Student: The target is immunity protein 50 of a polymorphic toxin system from Phyllobacterium, possibly just one domain of it. The binder is a nanobody.

Target: MIDNSQEYFSIKGIEYKGRFELNEIHDDQNGFLVIIEDENKVIYRIEWPEWVLSYRKCDESDRLLLIGELSEKDLLQYVFVECKNSKYIKWISEQKHGIELEDSKHIIISTSNDIIDVICYELPTISIVNGN

Starting binder: QVQLVESGGRLVQTGGSLRLSCAASGDIDSIKAMGWFRQAPGKEREFVAAINSLFGLTYYADSVAGRFTISRDNAKNTVALQMNSLKPEDTAIYYCAALADVISLPNEIYWGQGTQVTVSS

Predicted structure:
């Protein structure tokens, strides 16, 4: 029996924790960029330098299903979570007449004001930028 | 910081109706959404329905769409689940959940103690 349920995991190497707010999303010729800010006003740049396959942004109050599933797995402390057996990736594959998206990843960025899902082939580069 | 108390679970016949209620107390201003999950014997907890606090938008699992209705009463800290056309597969412990804004986490979810719904054939 094939289990088609989505599964969630923390992401080794980017196990950031705590309360962040989403400041900006940029999708342009320089790549895909998400800017988040922690409670100490430290700015984090989350970058994919070329492109991502797809993304969606939702208000967190519309994602009780996801938050409940993350709670079941003790993952609410993490900013970055990976979704395996992703229904979002499956939906994209269906748009391509069933072409498999081999090695693609579903990354979830969980912030206090928004949840961002990113479908990509590589993990992002994260850098810290001090404000003024 | 948020406490949730469910009520209304009981035994009903197939095809029957039942209304569950959930009252929230404590830091209710932090609540961004409320909803219901359920857990049948031997299964993982699954999403049933939610209503967000900002616009009152409702969301339903496919398995209950058209049969169940989530609503808030005039007090913003109470939600109800009206369950119609009940089936034996709706048998489960129903848990109220509240999504809340907290200081140390991006999001937090609070759970009630659960209320048993049993649908007999």

What is the site like?

Tutor: Numbering each chain sequentially, it centers on a helical stretch of the target, with acidic E60, D62 and E72 around hydrophobic L64, L65 and I67. Residues near R19 and S110 adjoin it. All structures and outcomes here are computed, not measured. Each mutant is built on and compared with the template, the best design so far.

Student: Good or bad for binding: the binder's A to V at position 33 with V to G at position 102?

Tutor: Very bad, by prediction. In the template, CDR1's A33 rests against the target's S61, and the backbone of CDR3's V102 hydrogen-bonds to the target's R19. The mutant has no reliable placement. Valine might crowd the helix, or glycine might loosen the loop.

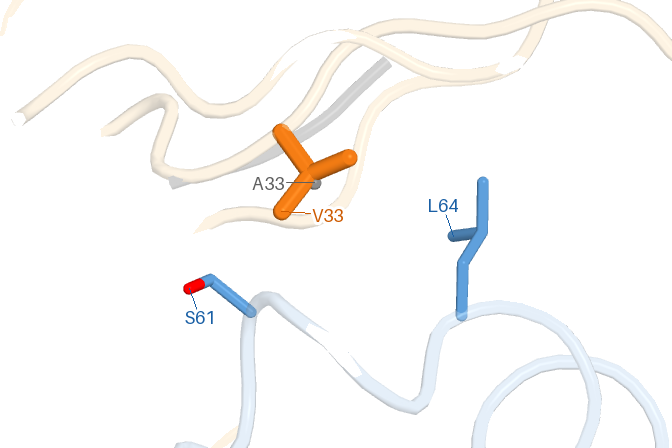
A to V at position 33 near the target's S61 and L64, with old side chains gray, new ones orange and target residues blue throughout. In every panel, a dashed line is a polar contact in that particular model; the text follows the consensus of the predictions, so the two can differ.

Student: Estimate whether L to A at position 105 with N to H at position 107 improves, impairs or maintains binding.

Tutor: It likely improves binding. In CDR3, position 105 trades contact with the target's Q77 for a backbone hydrogen bond to R19. H107 retains asparagine's contacts with the target's E60, I67 and T111, adds hydrogen bonds to E60 and S110, and reaches L76 and S112. A polar ring plausibly suits this mixed surface, though neither mutation is isolated. Both enter the template.

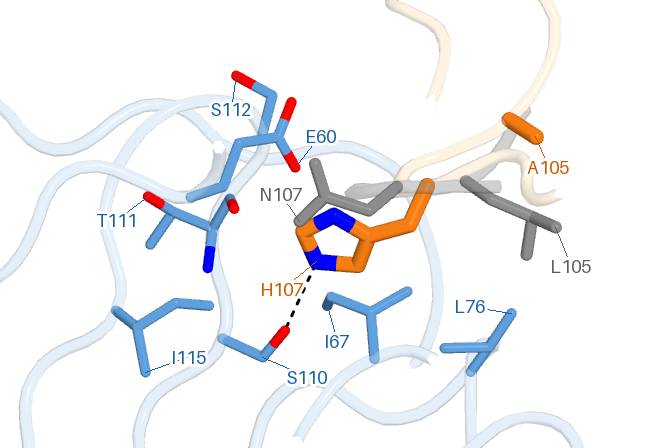
N to H at position 107 and L to A at position 105, with the target's E60, I67, L76 and S110.

Student: Tell me plainly whether Y to R at position 59 with I to Y at position 109 helps or harms.

Tutor: It harms predicted binding severely. CDR2's Y59 touches and hydrogen-bonds to the target's D62, while CDR3's I109 meets the target's I67. Arginine could in principle pair with D62, yet no convincing complex forms. Losing one ring or crowding in another may be responsible.

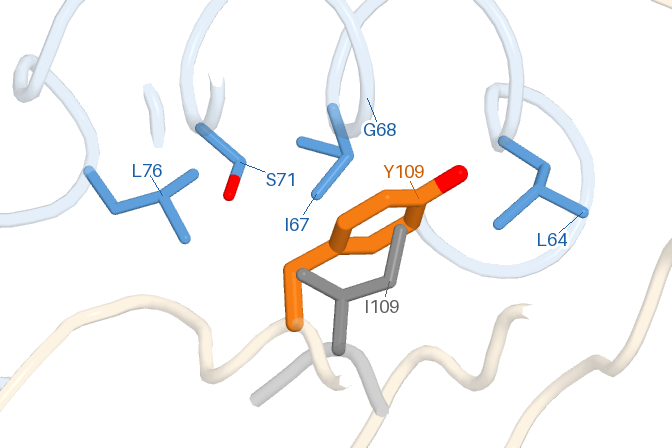
I to Y at position 109 near the target's L64, I67 and G68.

Student: I'm worried Y to H at position 59 with L to Y at position 99 might wreck binding. Should I be?

Tutor: Yes, binding is predicted to worsen sharply. CDR3's L99 lies against the target's E60 and I67, where tyrosine may be too bulky, and histidine may not reproduce Y59's bond to the target's D62. Without a dependable pose, these remain guesses.

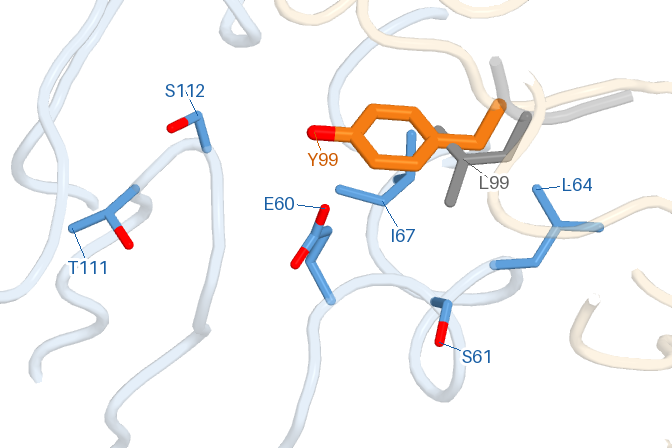
L to Y at position 99 near the target's E60, L64 and I67.

Student: Does the mutant with A to T at position 33 and N to K at position 52 bind less well than the template?

Tutor: No, it is predicted to bind better. Where alanine just touches the target's S61, T33 hydrogen-bonds to its backbone and contacts L64. In CDR2, K52 turns asparagine's hydrogen bond with the target's D62 into a salt bridge. The binder's Y59 also shifts its bonding to the helix backbone. Both mutations look chemically well matched, and they carry forward together.

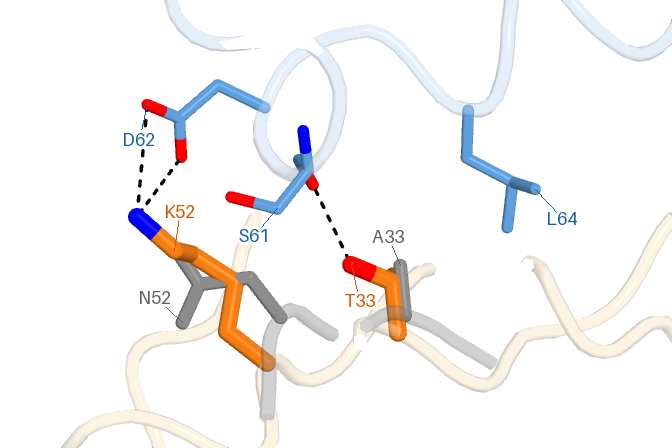
N to K at position 52 and A to T at position 33 beside the target's S61, D62 and L64.

Student: I need to check one for my supervisor: does V to G at position 102 with H to F at position 107 make a better binder?

Tutor: No, a far poorer one in the model, with no trustworthy pose. Phenylalanine cannot make H107's side-chain hydrogen bonds to the target's E60 and S110. Glycine may also unsettle the backbone that binds R19, so the blame is unclear.

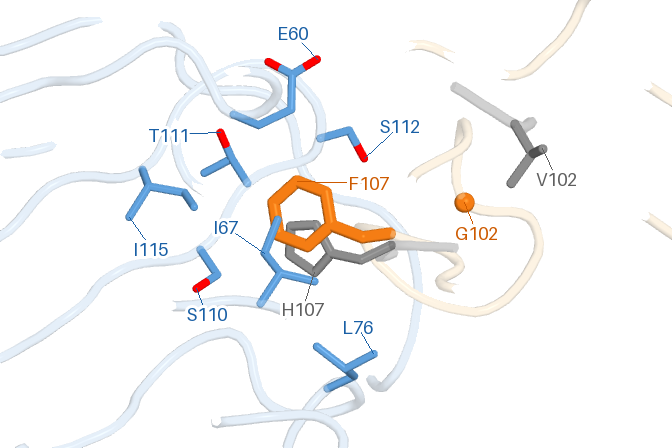
H to F at position 107 and V to G at position 102, with the target's E60, I67 and S110.

Student: Good or bad: K to M at position 32 with A to K at position 50?

Tutor: Very bad, as computed, and the docking is uncertain. Methionine lacks the charge for CDR1's salt bridge from K32 to the target's E60. In CDR2, lysine puts a long, charged chain where A50 meets the target's hydrophobic L64. Either could matter.

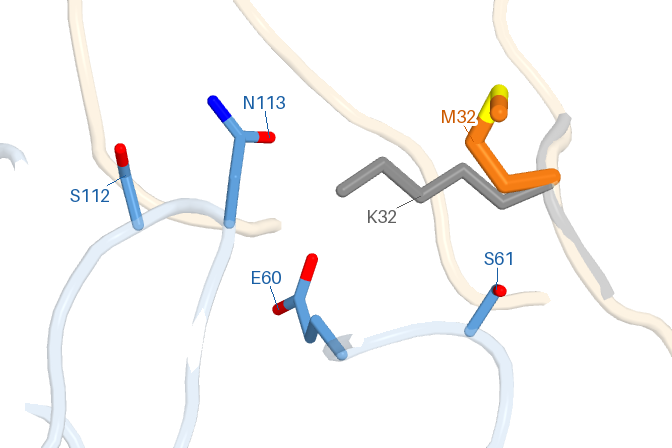
K to M at position 32, laid onto the template's pose near the target's E60 and S61.

Student: What is your estimate for H to Y at position 107 with I to N at position 109?

Tutor: It likely impairs binding greatly, leaving no credible complex. Tyrosine can hydrogen-bond, but may be too long for H107's place between the target's E60 and S110. Asparagine also replaces I109's hydrophobic surface against the target's I67 with a polar one.

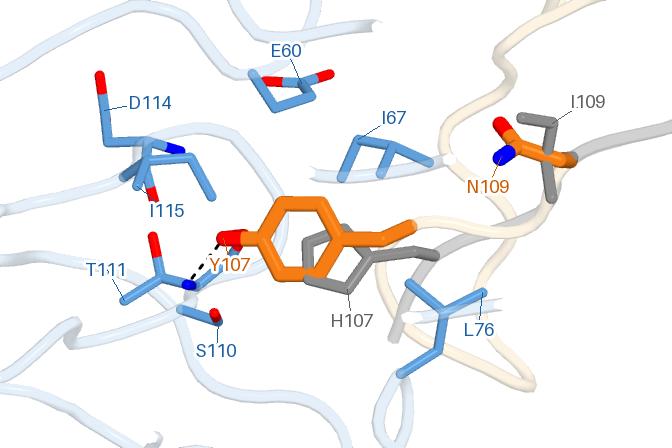
H to Y at position 107 and I to N at position 109, with the target's E60, I67, L76 and S110.

Student: Does Y to V at position 59 with V to G at position 102 help or harm?

Tutor: It harms predicted binding badly. Y59 hydrogen-bonds to the target's backbone from S61 to L64, whereas V59 makes no lasting contact. G102 keeps the bond to the target's R19, but the binder's A105 loses its own, and its D101 approaches the like-charged target E60. I suspect the missing tyrosine, although glycine at 102 appears only in mutants that fare badly.

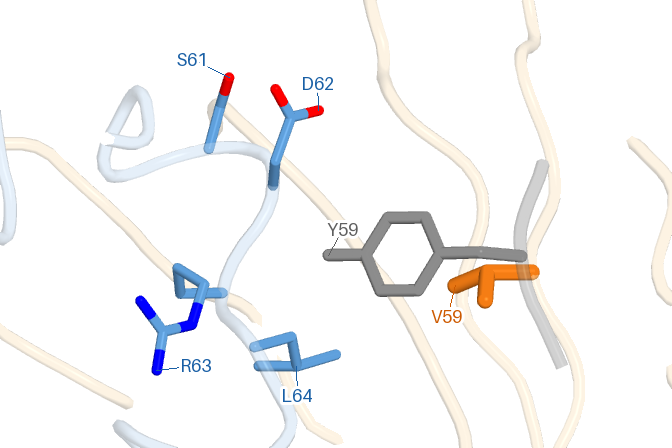
Y to V at position 59 beside the target's S61, D62, R63 and L64.

Student: Should I worry about T to I at position 33 with P to S at position 106?

Tutor: Yes, predicted binding drops steeply, with no settled pose. Isoleucine lacks T33's hydroxyl for bonding to the target's S61 backbone. CDR3's P106 sits against the target's G18 and R19, and serine may sacrifice both that fit and the loop's stiffness.

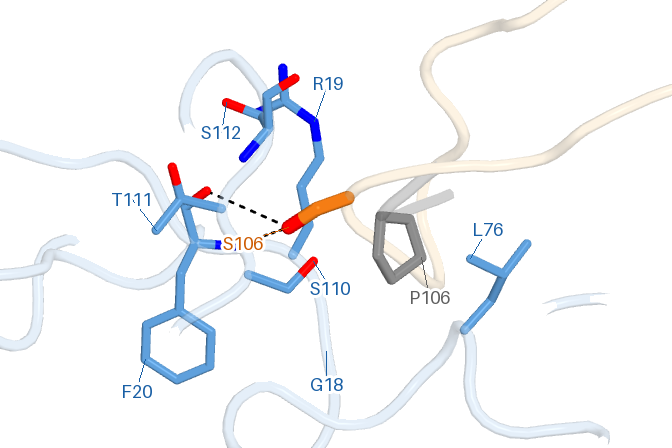
P to S at position 106 near the target's G18, R19 and L76.

Student: Does the mutant with K to N at position 52 and P to E at position 106 bind less well?

Tutor: Yes, much less well in the prediction, which cannot place it reliably. Asparagine gives up the salt bridge to the target's D62, while glutamate removes proline's ring from beside G18 and R19. Earlier templates dock with N52, so I lean toward position 106 as the larger problem.

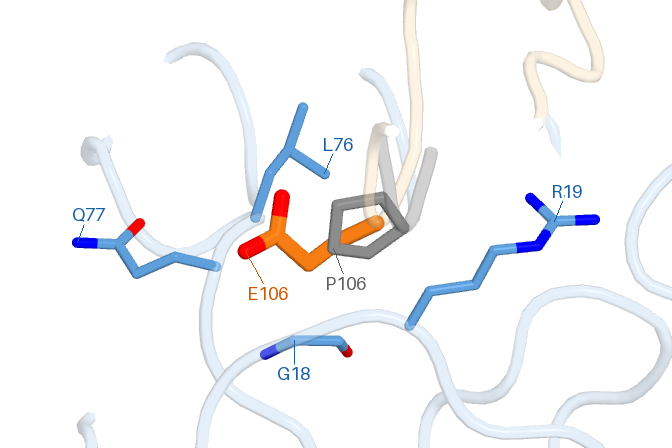
P to E at position 106 near the target's G18, R19 and Q77.

Student: Is the mutant with I to P at position 103 and I to L at position 109 a better binder?

Tutor: No, it is predicted to be poorer. CDR3's I103 only grazes the target's R19, whereas P103 gains a backbone hydrogen bond to it, and L109 still meets the target's I67. However, the binder's framework F37 loses the target's L65, and its P106 loses R19. A shifted fit may outweigh the new bond.

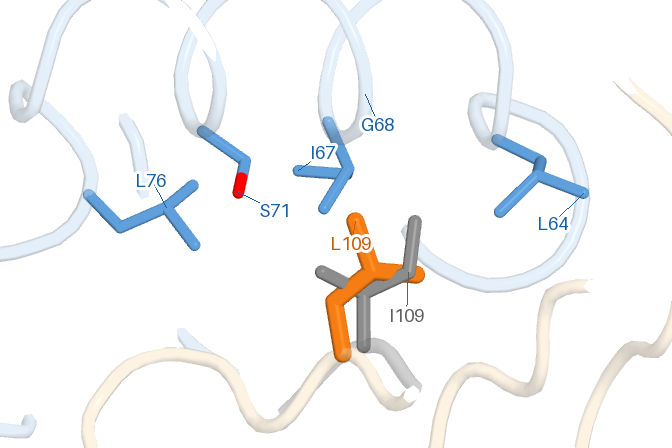
I to L at position 109 near the target's L64, I67 and L76.

Student: Good or bad: D to E at position 101 with I to G at position 109?

Tutor: Very bad, by prediction, with no clear binding pose. CDR3's D101 only brushes the target's R19, so contacts say little about lengthening it. Glycine removes the side chain that covers the target's I67, which seems the likelier cost.

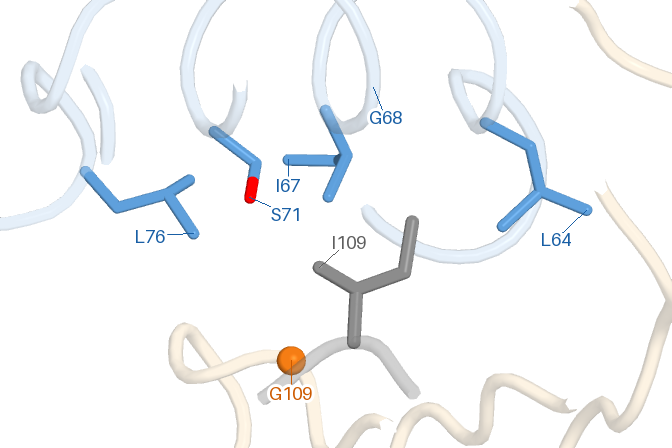
I to G at position 109 near the target's L64, I67 and G68.

Student: Estimate the effect of V to S at position 102 with I to S at position 103.

Tutor: It likely improves binding, and both serines enter the template. S102 keeps the backbone bond to the target's R19, S103 remains peripheral, and the binder's A105 actually loses its bond to R19. The contacts don't explain the gain. Perhaps these loop positions face water and suit polar side chains.

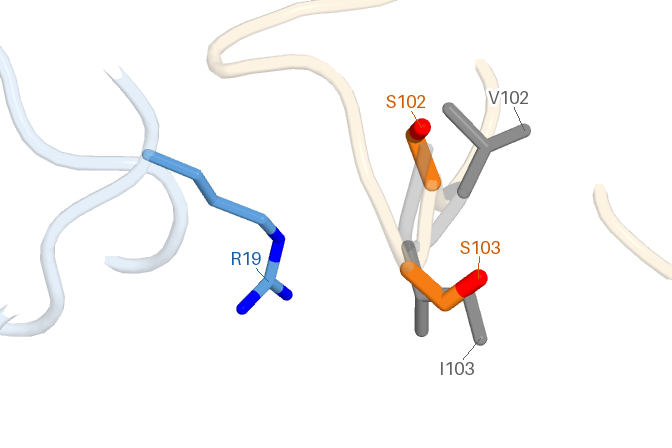
V to S at position 102 and I to S at position 103 near the target's R19.

Student: Plainly, does G to I at position 35 with Y to H at position 59 help or harm?

Tutor: It harms predicted binding greatly, and no dependable pose emerges. CDR1's G35 just skims the target's L64, perhaps leaving too little room for isoleucine. The shorter histidine may miss Y59's bonds to the target's backbone at S61, D62 and L64.

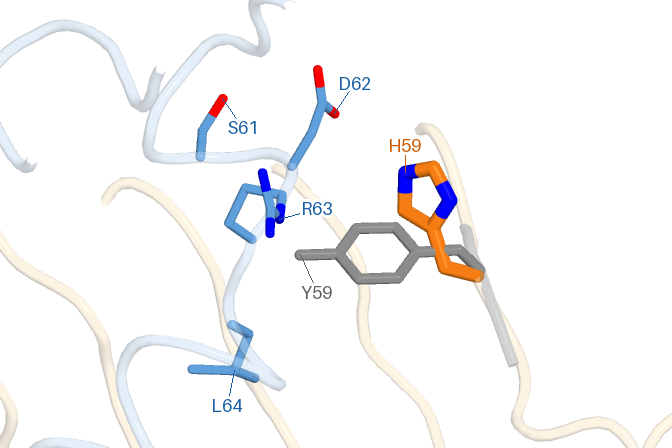
Y to H at position 59, laid onto the template's pose beside the target's S61, D62 and L64.

Student: Might S to Y at position 104 with H to P at position 107 wreck binding?

Tutor: Yes, it is predicted to be far worse, with no convincing placement. CDR3's S104 has only glancing contact with the target's R19 and E39, so tyrosine's role is unclear. Proline cannot supply H107's hydrogen bonds to the target's E60 and S110, and may bend the loop.

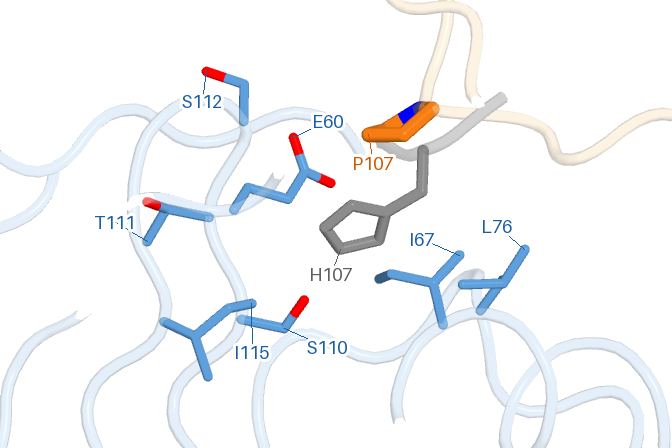
H to P at position 107 near the target's E60, I67, L76 and S110.

Student: Which design comes out best?

Tutor: The one carrying T33, K52, S102, S103, A105 and H107. Its modelled interface is confident, and it is predicted to bind far better than the starting nanobody.

Final binder: QVQLVESGGRLVQTGGSLRLSCAASGDIDSIKTMGWFRQAPGKEREFVAAIKSLFGLTYYADSVAGRFTISRDNAKNTVALQMNSLKPEDTAIYYCAALADSSSAPHEIYWGQGTQVTVSS

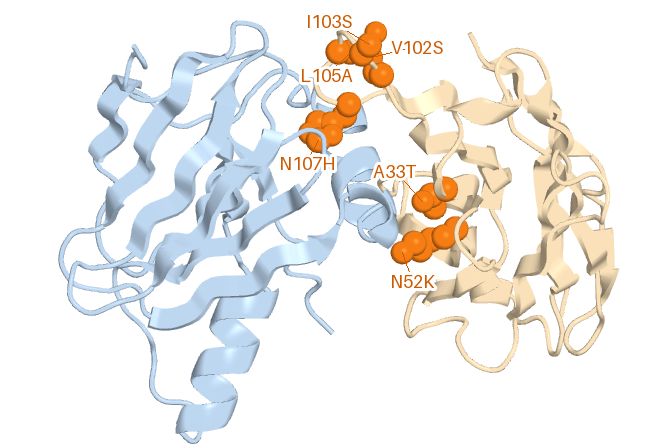
The whole final complex, with the target pale blue, the binder pale orange and side chains that differ from the start as orange spheres.

Student: So what does this target want from a binder?

Tutor: The predictions favor complementary charges around a hydrophobic center. The binder's K32, K52, R45 and E44 pair with the target's E60, D62, E72 and K73, respectively. The binder's F37, F47, A50, L99 and I109 cover the target's L64, L65 and I67, with W111 against G68.

They also favor well-fitted hydrogen bonders: the binder's T33 and Y59 for the helix backbone, and H107 for the target's E60 and S110. In CDR3, they favor proline at 106 and small polar residues at 102 and 103.

They argue against replacing the binder's Y59, H107 or I109, adding bulk at 35, 50 or 99, and putting glycine at 102. Because the mutations all come in pairs, each single-position preference remains an inference.